The starting design is a 74-residue, three-helix minibinder that lays its second helix against the target, a CENP-V/GFA domain-containing protein from Agaricineae.

Target sequence: MSSSSSSSSPKVRKGSCLCQAIKYEVTGEPITFRICHCGNCKKASGSSFMSNLFFTGKQIRILTGEDKMKFYPDRNTSSGHALNRHFCTECGSNVFLTPTSPQAIAKDVKIVTTGTLDDPFSTPVKAELFPEQKADWVVGIHVQPSKPKL

Starting binder sequence: QELPDMAEVDRLAAEAERILDRISGYDDPPAKRLKYAITHFLHEVQFMGLTEAVFQRMKREIRALLREFLRAQQ

Co-folded model of the target and the binder:
Amino acid sequence: MSSSSSSSSPKVRKGSCLCQAIKYEVTGEPITFRICHCGNCKKASGSSFMSNLFFTGKQIRILTGEDKMKFYPDRNTSSGHALNRHFCTECGSNVFLTPTSPQAIAKDVKIVTTGTLDDPFSTPVKAELFPEQKADWVVGIHVQPSKPKL
Amino acid sequence: QELPDMAEVDRLAAEAERILDRISGYDDPPAKRLKYAITHFLHEVQFMGLTEAVFQRMKREIRALLREFLRAQQ
């Protein structure tokens, strides 16, 4: 039965860790989509980069498996404020990152790793961080600036 | 670590955004370095936080890269 509402209800997208013990939903659109090429993100993901969608915490709901999640407080940051890297203790999937700077806490920033998001999204990449550390075989990342060109 | 003056941080961030917009179409090496430094600074302001020492270092770096970019346009 089709909805009669034409207004944009916030889209709900589902995500999960590899073993499915952690399941979550994100509601609405992310604040931004960023790619990080720094060594810490490479080590955390086991990949040549980490792919991150930024939300506020009110946009994220953990459905199951919160008791299976722990975090590593990564203090190797410019400010010394930890970036908490949340992972599934059963399978190792990195699911969320939470910065702990006063600015991020005030805005309730919570970051989702795109590899754990099961539903498609169309948000363009807005920035690459540490592009000088990008592996030379990584090509085809298309960055769309915050403001469209006119 | 000591926190920076947030009024100054916000003022520099707004200026940095304006510079980034104006140079978005340049692809020469000085422009790329300046765009990267500004992008990194704005990310730290928006999400990661700054100490006074880091803020002053990034401010000096952006100013130096801006001078290099402007010289390259002569």
């Amino acid at each position: 039965m089709s909805s009669s509402s034409s207004s944009s209800s916030p889209k709900v997208r589902k995500g999960s860790c590899l073993c499915q013990a952690i399941k979550y939903e994100v509601t609405g659109e992310p604040i931004t989509f960023r790619i990080c090429h720094c060594g810490n993100c490479k080590k955390a993901s086991g990949s040549s980069f980490m792919s991150n969608l930024f939300f506020t915490g009110k946009q994220i709901r953990i459905l199951t498996g919160e008791d299976k999640m722990k975090f590593y407080p990564d203090r190797n940051t410019s400010s010394g404020h930890a970036l908490n890297r949340h992972f599934c203790t059963e399978c190792g999937s990195n699911v969320f990152l939470t910065p702990t700077s006063p600015q991020a806490i005030a805005k309730d920033v919570k970051i989702v790793t795109t590899g754990t998001l099961d539903d498609p999204f169309s948000t363009p990449v807005k920035a690459e961080l540490f592009p000088e550390q990008k592996a030379d075989w990584v090509v085809g990342i298309h960055v769309q600036p915050s403001k469209p060109k006119l | 670590q000591e926190l920076p003056d947030m009024a100054e941080v916000d003022r520099l961030a707004a200026e940095a955004e304006r510079i980034l917009d104006r140079i978005s179409g340049y692809d020469d090496p000085p422009a790329k370095r300046l765009k990267y430094a500004i992008t990194h600074f704005l990310h730290e302001v928006q999400f990661m936080g700054l100490t006074e020492a880091v803020f002053q270092r990034m401010k000096r770096e952006i100013r130096a890269l801006l001078r290099e970019f402007l010289r390259a346009q002569q």

Along that helix, the binder's Tyr36 and His40 rest on the target's Phe130, while His43 and Phe47 meet the target's strands around Phe54. The binder's Glu44, Met48, Thr51 and Val54 line the target loop carrying Ser78 and Ser79. Nothing here was measured: all structures and outcomes come from computational prediction. Each step alters the parent sequence, meaning the best design so far.

Q: In helix 2, the binder's His43 hydrogen-bonds to the target's Arg34 and packs against Phe54 and Leu129. Is complex formation favoured or disfavoured by H43L?

A: Strongly disfavoured, by prediction. The variant cannot be placed on the target with confidence. Leucine offers neither a flat ring nor a hydrogen-bonding group, and this site probably needs at least one of them.

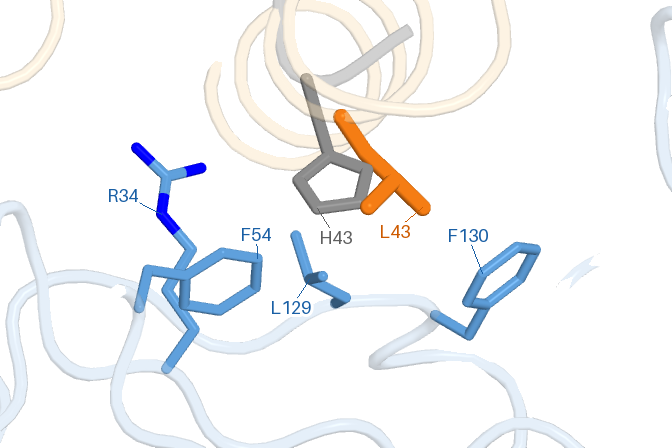
H43L beside the target's Arg34, Phe54, Leu129 and Phe130, with the old side chain gray, the new one orange and target residues blue. Each close-up shows one of several predicted models, with close polar atoms joined by dashes; the description keeps to bonds found in a majority of the models.

Q: The binder's Glu52, in helix 3, has no lasting target contact. Does E52D cost us anything in binding?

A: No, predicted binding improves, and this becomes the parent sequence. Asp52 makes no lasting contact either, but the interface rearranges. The backbones of binder Val45 and Gln46 gain hydrogen bonds to target Lys107, and binder Phe47 trades target Val109 and Ser101 for Ile31. Binder Glu44 loses its bond to target Ser78. The shorter side chain may act indirectly, by settling the start of helix 3.

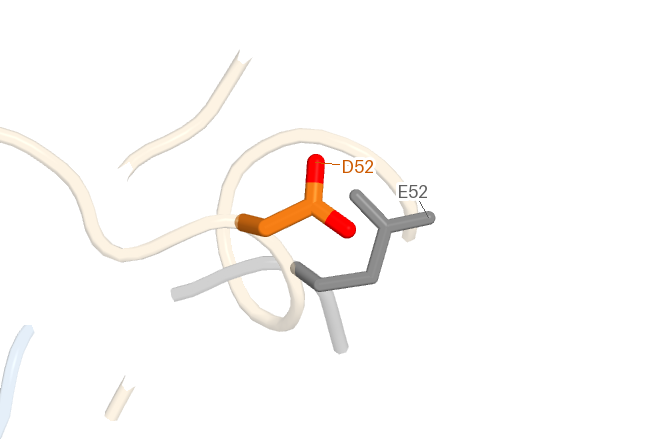
E52D, with no target residue near enough to draw.

Q: Gln73, near the binder's C-terminus, also lacks a steady target contact. Is Q73R worth synthesizing for tighter binding?

A: No, it is predicted to bind worse. Arg73 finds no steady partner, yet the contacts just gained with target Lys107 and Ile31 vanish and the earlier ones return. That reversal may account for the decline, though why so remote a change causes it is unclear.

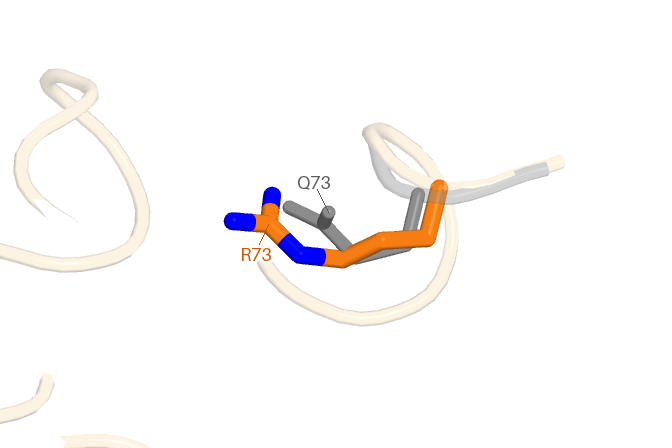
Q73R, with the old binder laid onto the new pose and no target residue near enough to draw.

Q: The binder's Gln46 hydrogen-bonds to target Arg34 and, through its backbone, to Lys107. Gly49, in the following loop, grazes target Ser79, Ser101 and Gln103. Can you tell me whether binding gets worse or better with Q46E/G49S?

A: Much worse, the prediction says, and no reliable pose emerges. Glutamate might seem suited to these basic neighbours, but glycine permits turns that serine makes less easily. Either change could be responsible.

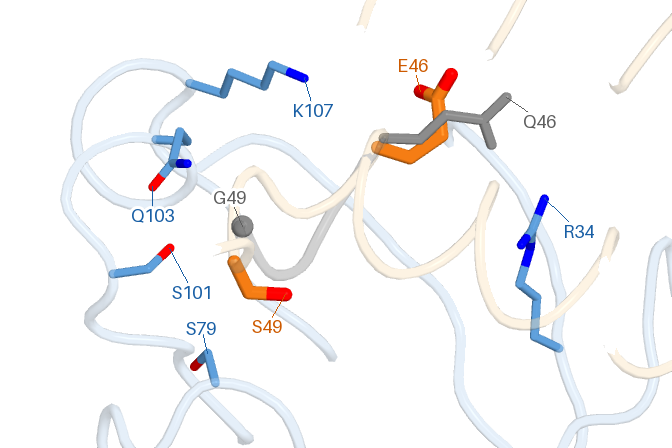
Q46E/G49S laid onto the earlier pose, near target Arg34, Ser79, Ser101, Gln103 and Lys107.

Q: The binder's Phe47, late in helix 2, packs against target Ile31, Thr32, Arg34 and Phe54. What happens to binding with F47E?

A: Predicted binding deteriorates sharply, leaving no trustworthy pose. Even with Arg34 nearby, a carboxylate is probably a poor substitute for a large nonpolar ring, since burying a charge means stripping away its water.

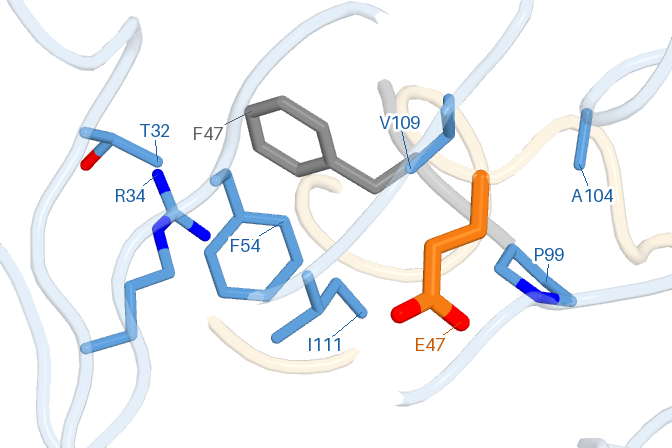
F47E laid onto the earlier pose, among target Thr32, Arg34, Phe54, Pro99, Ala104, Val109 and Ile111.

Q: In helix 3, the binder's Val54 brushes target Ser78 and Ser79, and Arg57 brushes Ser78. Is complex formation favoured by V54D/R57N?

A: It is heavily disfavoured in the prediction. Asp54 keeps the same faint contacts and Asn57 has no steady one, too small a difference to explain the result. Both new residues are relatively poor helix formers, so helix 3 may suffer.

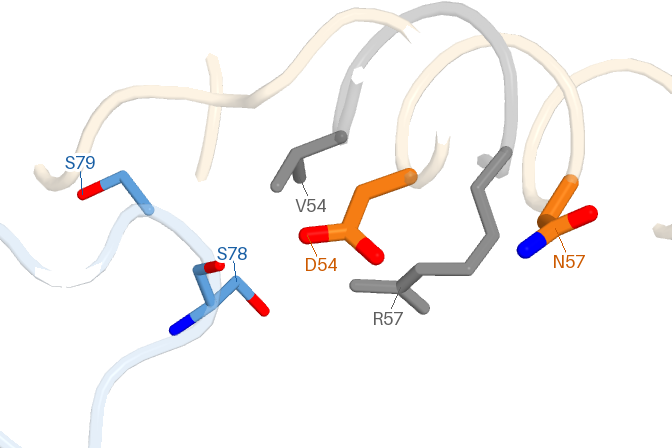
V54D/R57N beside target Ser78 and Ser79.

Q: The binder's Phe47 still lies on target Ile31, Thr32, Arg34 and Phe54. Does F47Y cost us any binding?

A: Yes, predicted binding falls. Tyr47 keeps target Phe54 but moves to Val109, with a backbone hydrogen bond to Ser101. Binder Met48 shifts from target Pro99 and Ser101 toward Thr77 and Ser79, and binder Val45 releases target Lys107. The ring seems to preserve some packing, while the added hydroxyl may not fit where phenylalanine sits.

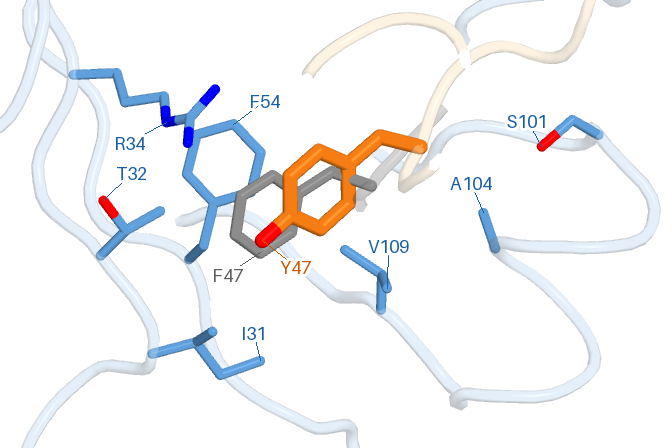
F47Y among target Ile31, Thr32, Arg34, Phe54, Ser101, Ala104 and Val109.

Q: Is F47V, which puts a small hydrophobic group in place of that same ring, worth synthesizing?

A: No, it is expected to bind far worse. Val47 touches target Phe54 and Pro99 and bonds to Ser101 through its backbone, but the whole binder shifts. New contacts from its first helix do not make up for the change, and the backbone bonds to target Lys107 are lost. Hydrophobicity alone appears insufficient without the ring's size and shape.

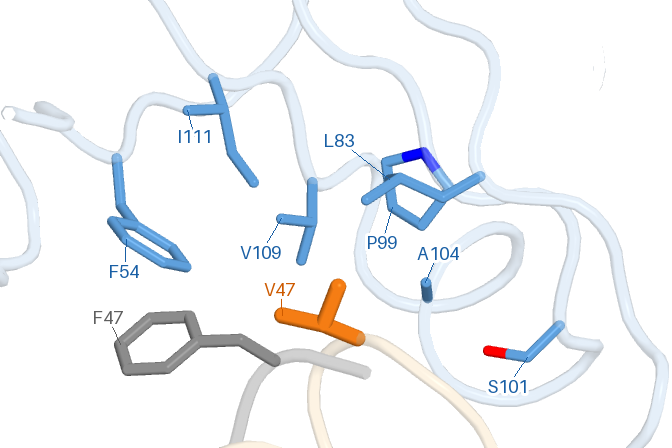
F47V among target Phe54, Leu83, Pro99, Ser101, Ala104, Val109 and Ile111.

Q: Pro4, in the binder's N-terminal loop, only skims target Gln103, while Phe47 occupies its site by target Phe54. Does binding get worse or better with P4T/F47E?

A: Far worse, by prediction, with no dependable pose. F47E did this by itself, so we learn only that P4T does not rescue it.

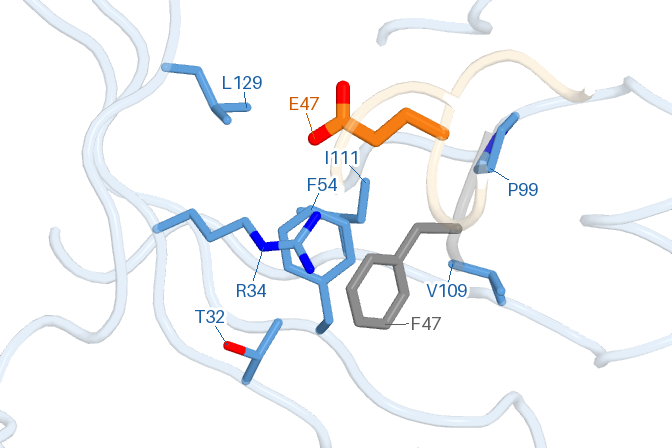
F47E amid target Thr32, Arg34, Phe54, Pro99, Val109, Ile111 and Leu129.

Q: At the end of helix 2, the binder's Met48 packs on target Pro99, and its backbone hydrogen-bonds to Ser101. What happens with M48E?

A: Modelled binding deteriorates. Glu48 keeps the backbone bond but loses the packing, despite new binder contacts with target Ser78 and Val109. The nonpolar surface around target Pro99 and Leu83 probably suits a charged side chain poorly.

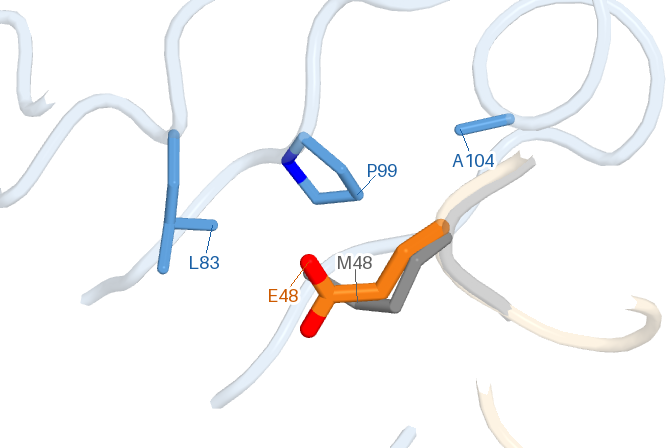
M48E near target Leu83, Pro99 and Ala104.

Q: The binder's Leu12, in helix 1, has no steady target contact, and Thr39, in helix 2, lightly touches target Ala127, Glu128 and Leu129. Is complex formation favoured or disfavoured by L12F/T39I?

A: Favoured, according to the prediction, and both changes enter the parent sequence. The new residues touch the target no more than the old ones did. Instead, the backbones of binder Leu50 and Thr51 gain hydrogen bonds to target His81, and Thr51 pairs with the backbone of target Ser79. Better packing within the binder may position this loop, but neither change can be credited alone.

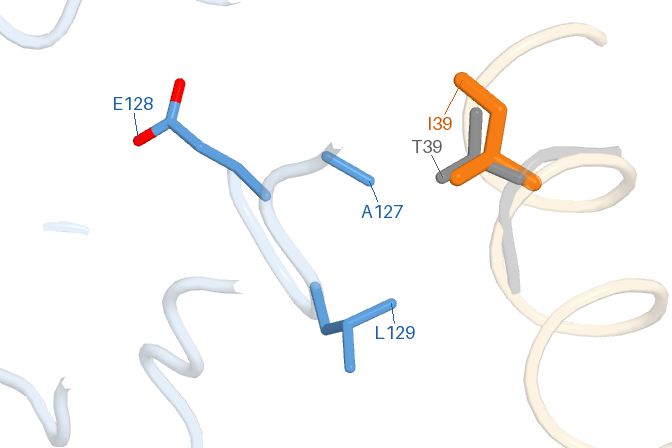
T39I beside target Ala127, Glu128 and Leu129.

Q: In this new parent sequence, Phe47 again contacts target Ile31, Thr32, Arg34 and Phe54. Does F47H cost us anything?

A: Yes, predicted binding drops steeply, and no convincing pose is found. Histidine is aromatic, but smaller and more polar. Taken with tyrosine, valine and glutamate, it suggests the site prefers a large, wholly nonpolar ring.

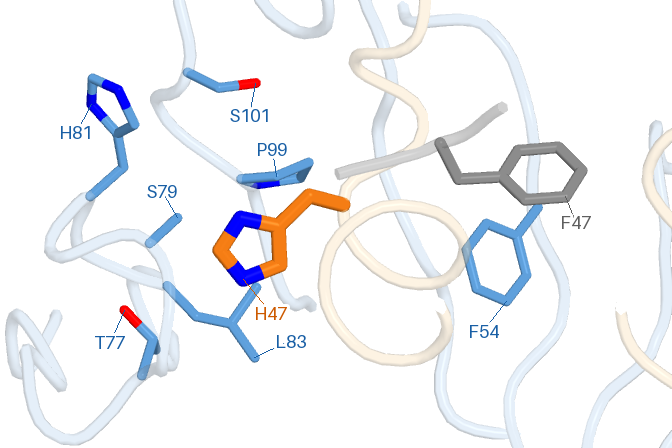
F47H with target Phe54, Thr77, Ser79, His81, Leu83, Pro99 and Ser101.

Q: The binder's Met48 now packs on target Leu83 as well as Pro99, keeping its backbone bond to Ser101. Lys59, in helix 3, has no regular target partner. Is M48I/K59R worth synthesizing for tighter binding?

A: Probably not; predicted binding is about the same, so the parent sequence stays. Ile48 retains Pro99 and Ser101 but loses Leu83, and Arg59 gains no steady contact. Unless the changes offset each other, position 48 tolerates another hydrophobic residue.

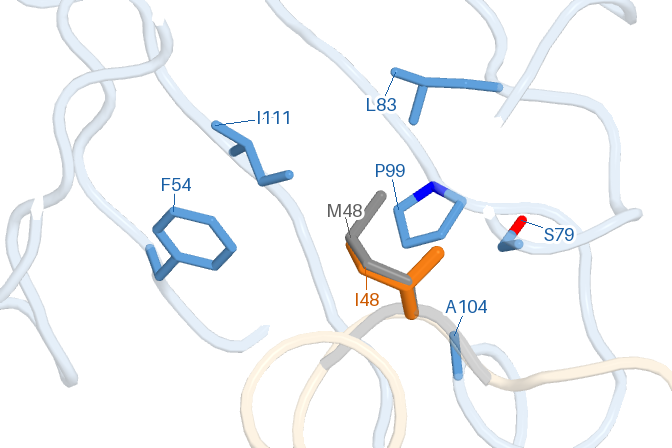
M48I among target Phe54, Ser79, Leu83, Pro99, Ala104 and Ile111.

Q: The binder's Glu44, in helix 2, currently hydrogen-bonds to target Ser78 and packs on Ser79. Can you tell me whether binding gets worse or better with E44K?

A: Worse, as modelled. Lys44 still bonds to Ser78 and packs on both serines, while binder Leu50 and Thr51 lose their bonds to target His81. The local contacts do not explain the decline; a positive charge may simply be unwelcome here.

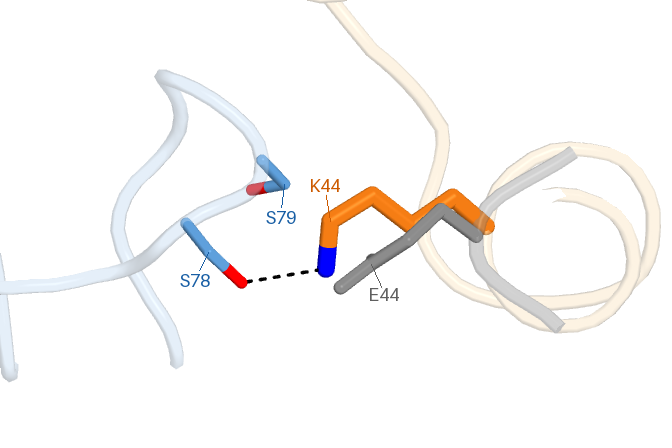
E44K beside target Ser78 and Ser79.

Q: In the binder's loop, Gly49 grazes target Ser79, His81, Ser101 and Gln103, and the Leu50 backbone hydrogen-bonds to His81 and Gln103. What happens with G49Y/L50S?

A: Predicted binding deteriorates greatly, and the pose becomes uncertain. Tyrosine may crowd the turn, or serine may remove support that leucine gave it. Both variants lacking Gly49 fare badly, although each carries a second change.

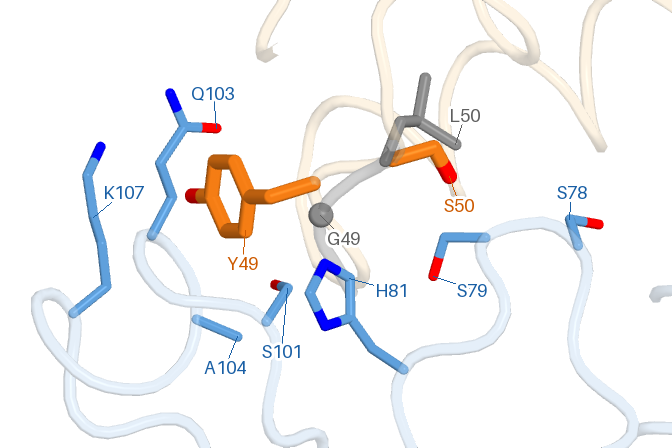
G49Y/L50S near target Ser78, Ser79, His81, Ser101, Gln103, Ala104 and Lys107.

Q: The binder's Glu44 still bonds to target Ser78 and leans on Ser79. Is complex formation favoured or disfavoured by E44L?

A: The prediction favours it, and the change is kept. Leu44 gives up the hydrogen bond but packs on Ser79, and binder Met48 now reaches target Ile111. The bonds to target His81 disappear, just as with lysine, so their loss cannot be what separates the outcomes. An uncharged side chain probably sits against this loop more easily than either charge.

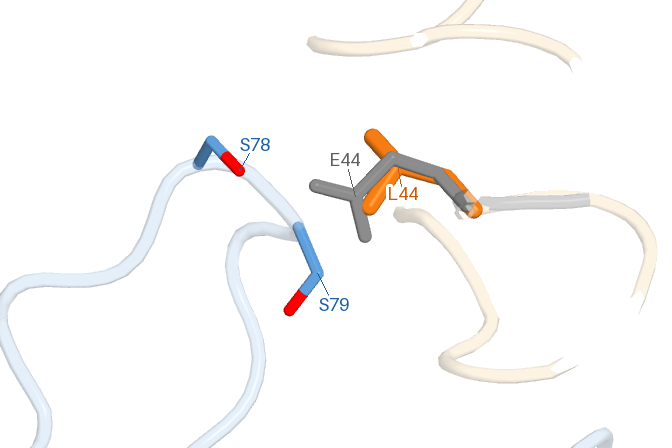
E44L beside target Ser78 and Ser79.

The best design overall carries L12F/T39I/E44L/E52D. It is predicted to bind far better than the starting design, with a confidently modelled interface.

Final binder sequence: QELPDMAEVDRFAAEAERILDRISGYDDPPAKRLKYAIIHFLHLVQFMGLTDAVFQRMKREIRALLREFLRAQQ

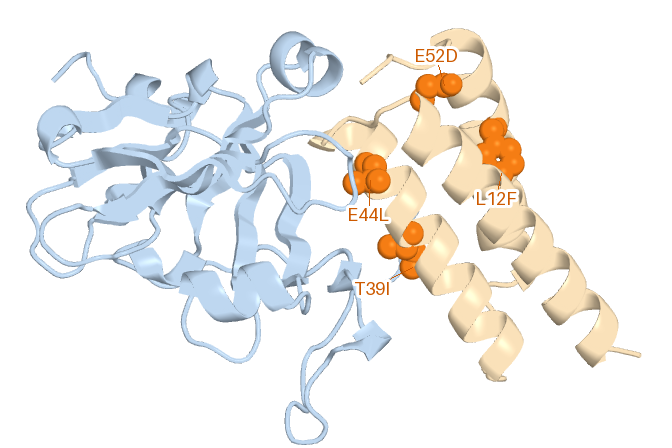
The final complex, with the target pale blue, the binder pale orange and side chains that differ from the start as orange spheres.

The predictions favour a binder anchored by helix 2. Phe47 supplies a large nonpolar ring for target Ile31, Thr32, Arg34 and Phe54, and His43 combines a hydrogen bond to target Arg34 with packing on Phe54 and Leu129. Position 48 does best with a hydrophobic side chain facing target Leu83, Pro99 and Ile111, and position 44 with leucine against target Ser79. Binder Tyr36 and His40 cover target Pro131 and Phe130, though neither was varied.

Backbone hydrogen bonds complete the modelled interface, linking binder Val45 and Gln46 to target Lys107, Met48 to Ser101, Leu50 to Gln103 and Thr51 to Ser79. Asp52 and the Phe12/Ile39 pair appear to help indirectly. The predictions argue against replacing binder His43 with leucine, shrinking Phe47 or making it polar, and placing glutamate at 48 or lysine at 44. Less certainly, since the evidence comes from paired changes, they favour leaving Gln46, Gly49, Leu50, Val54 and Arg57 as they are.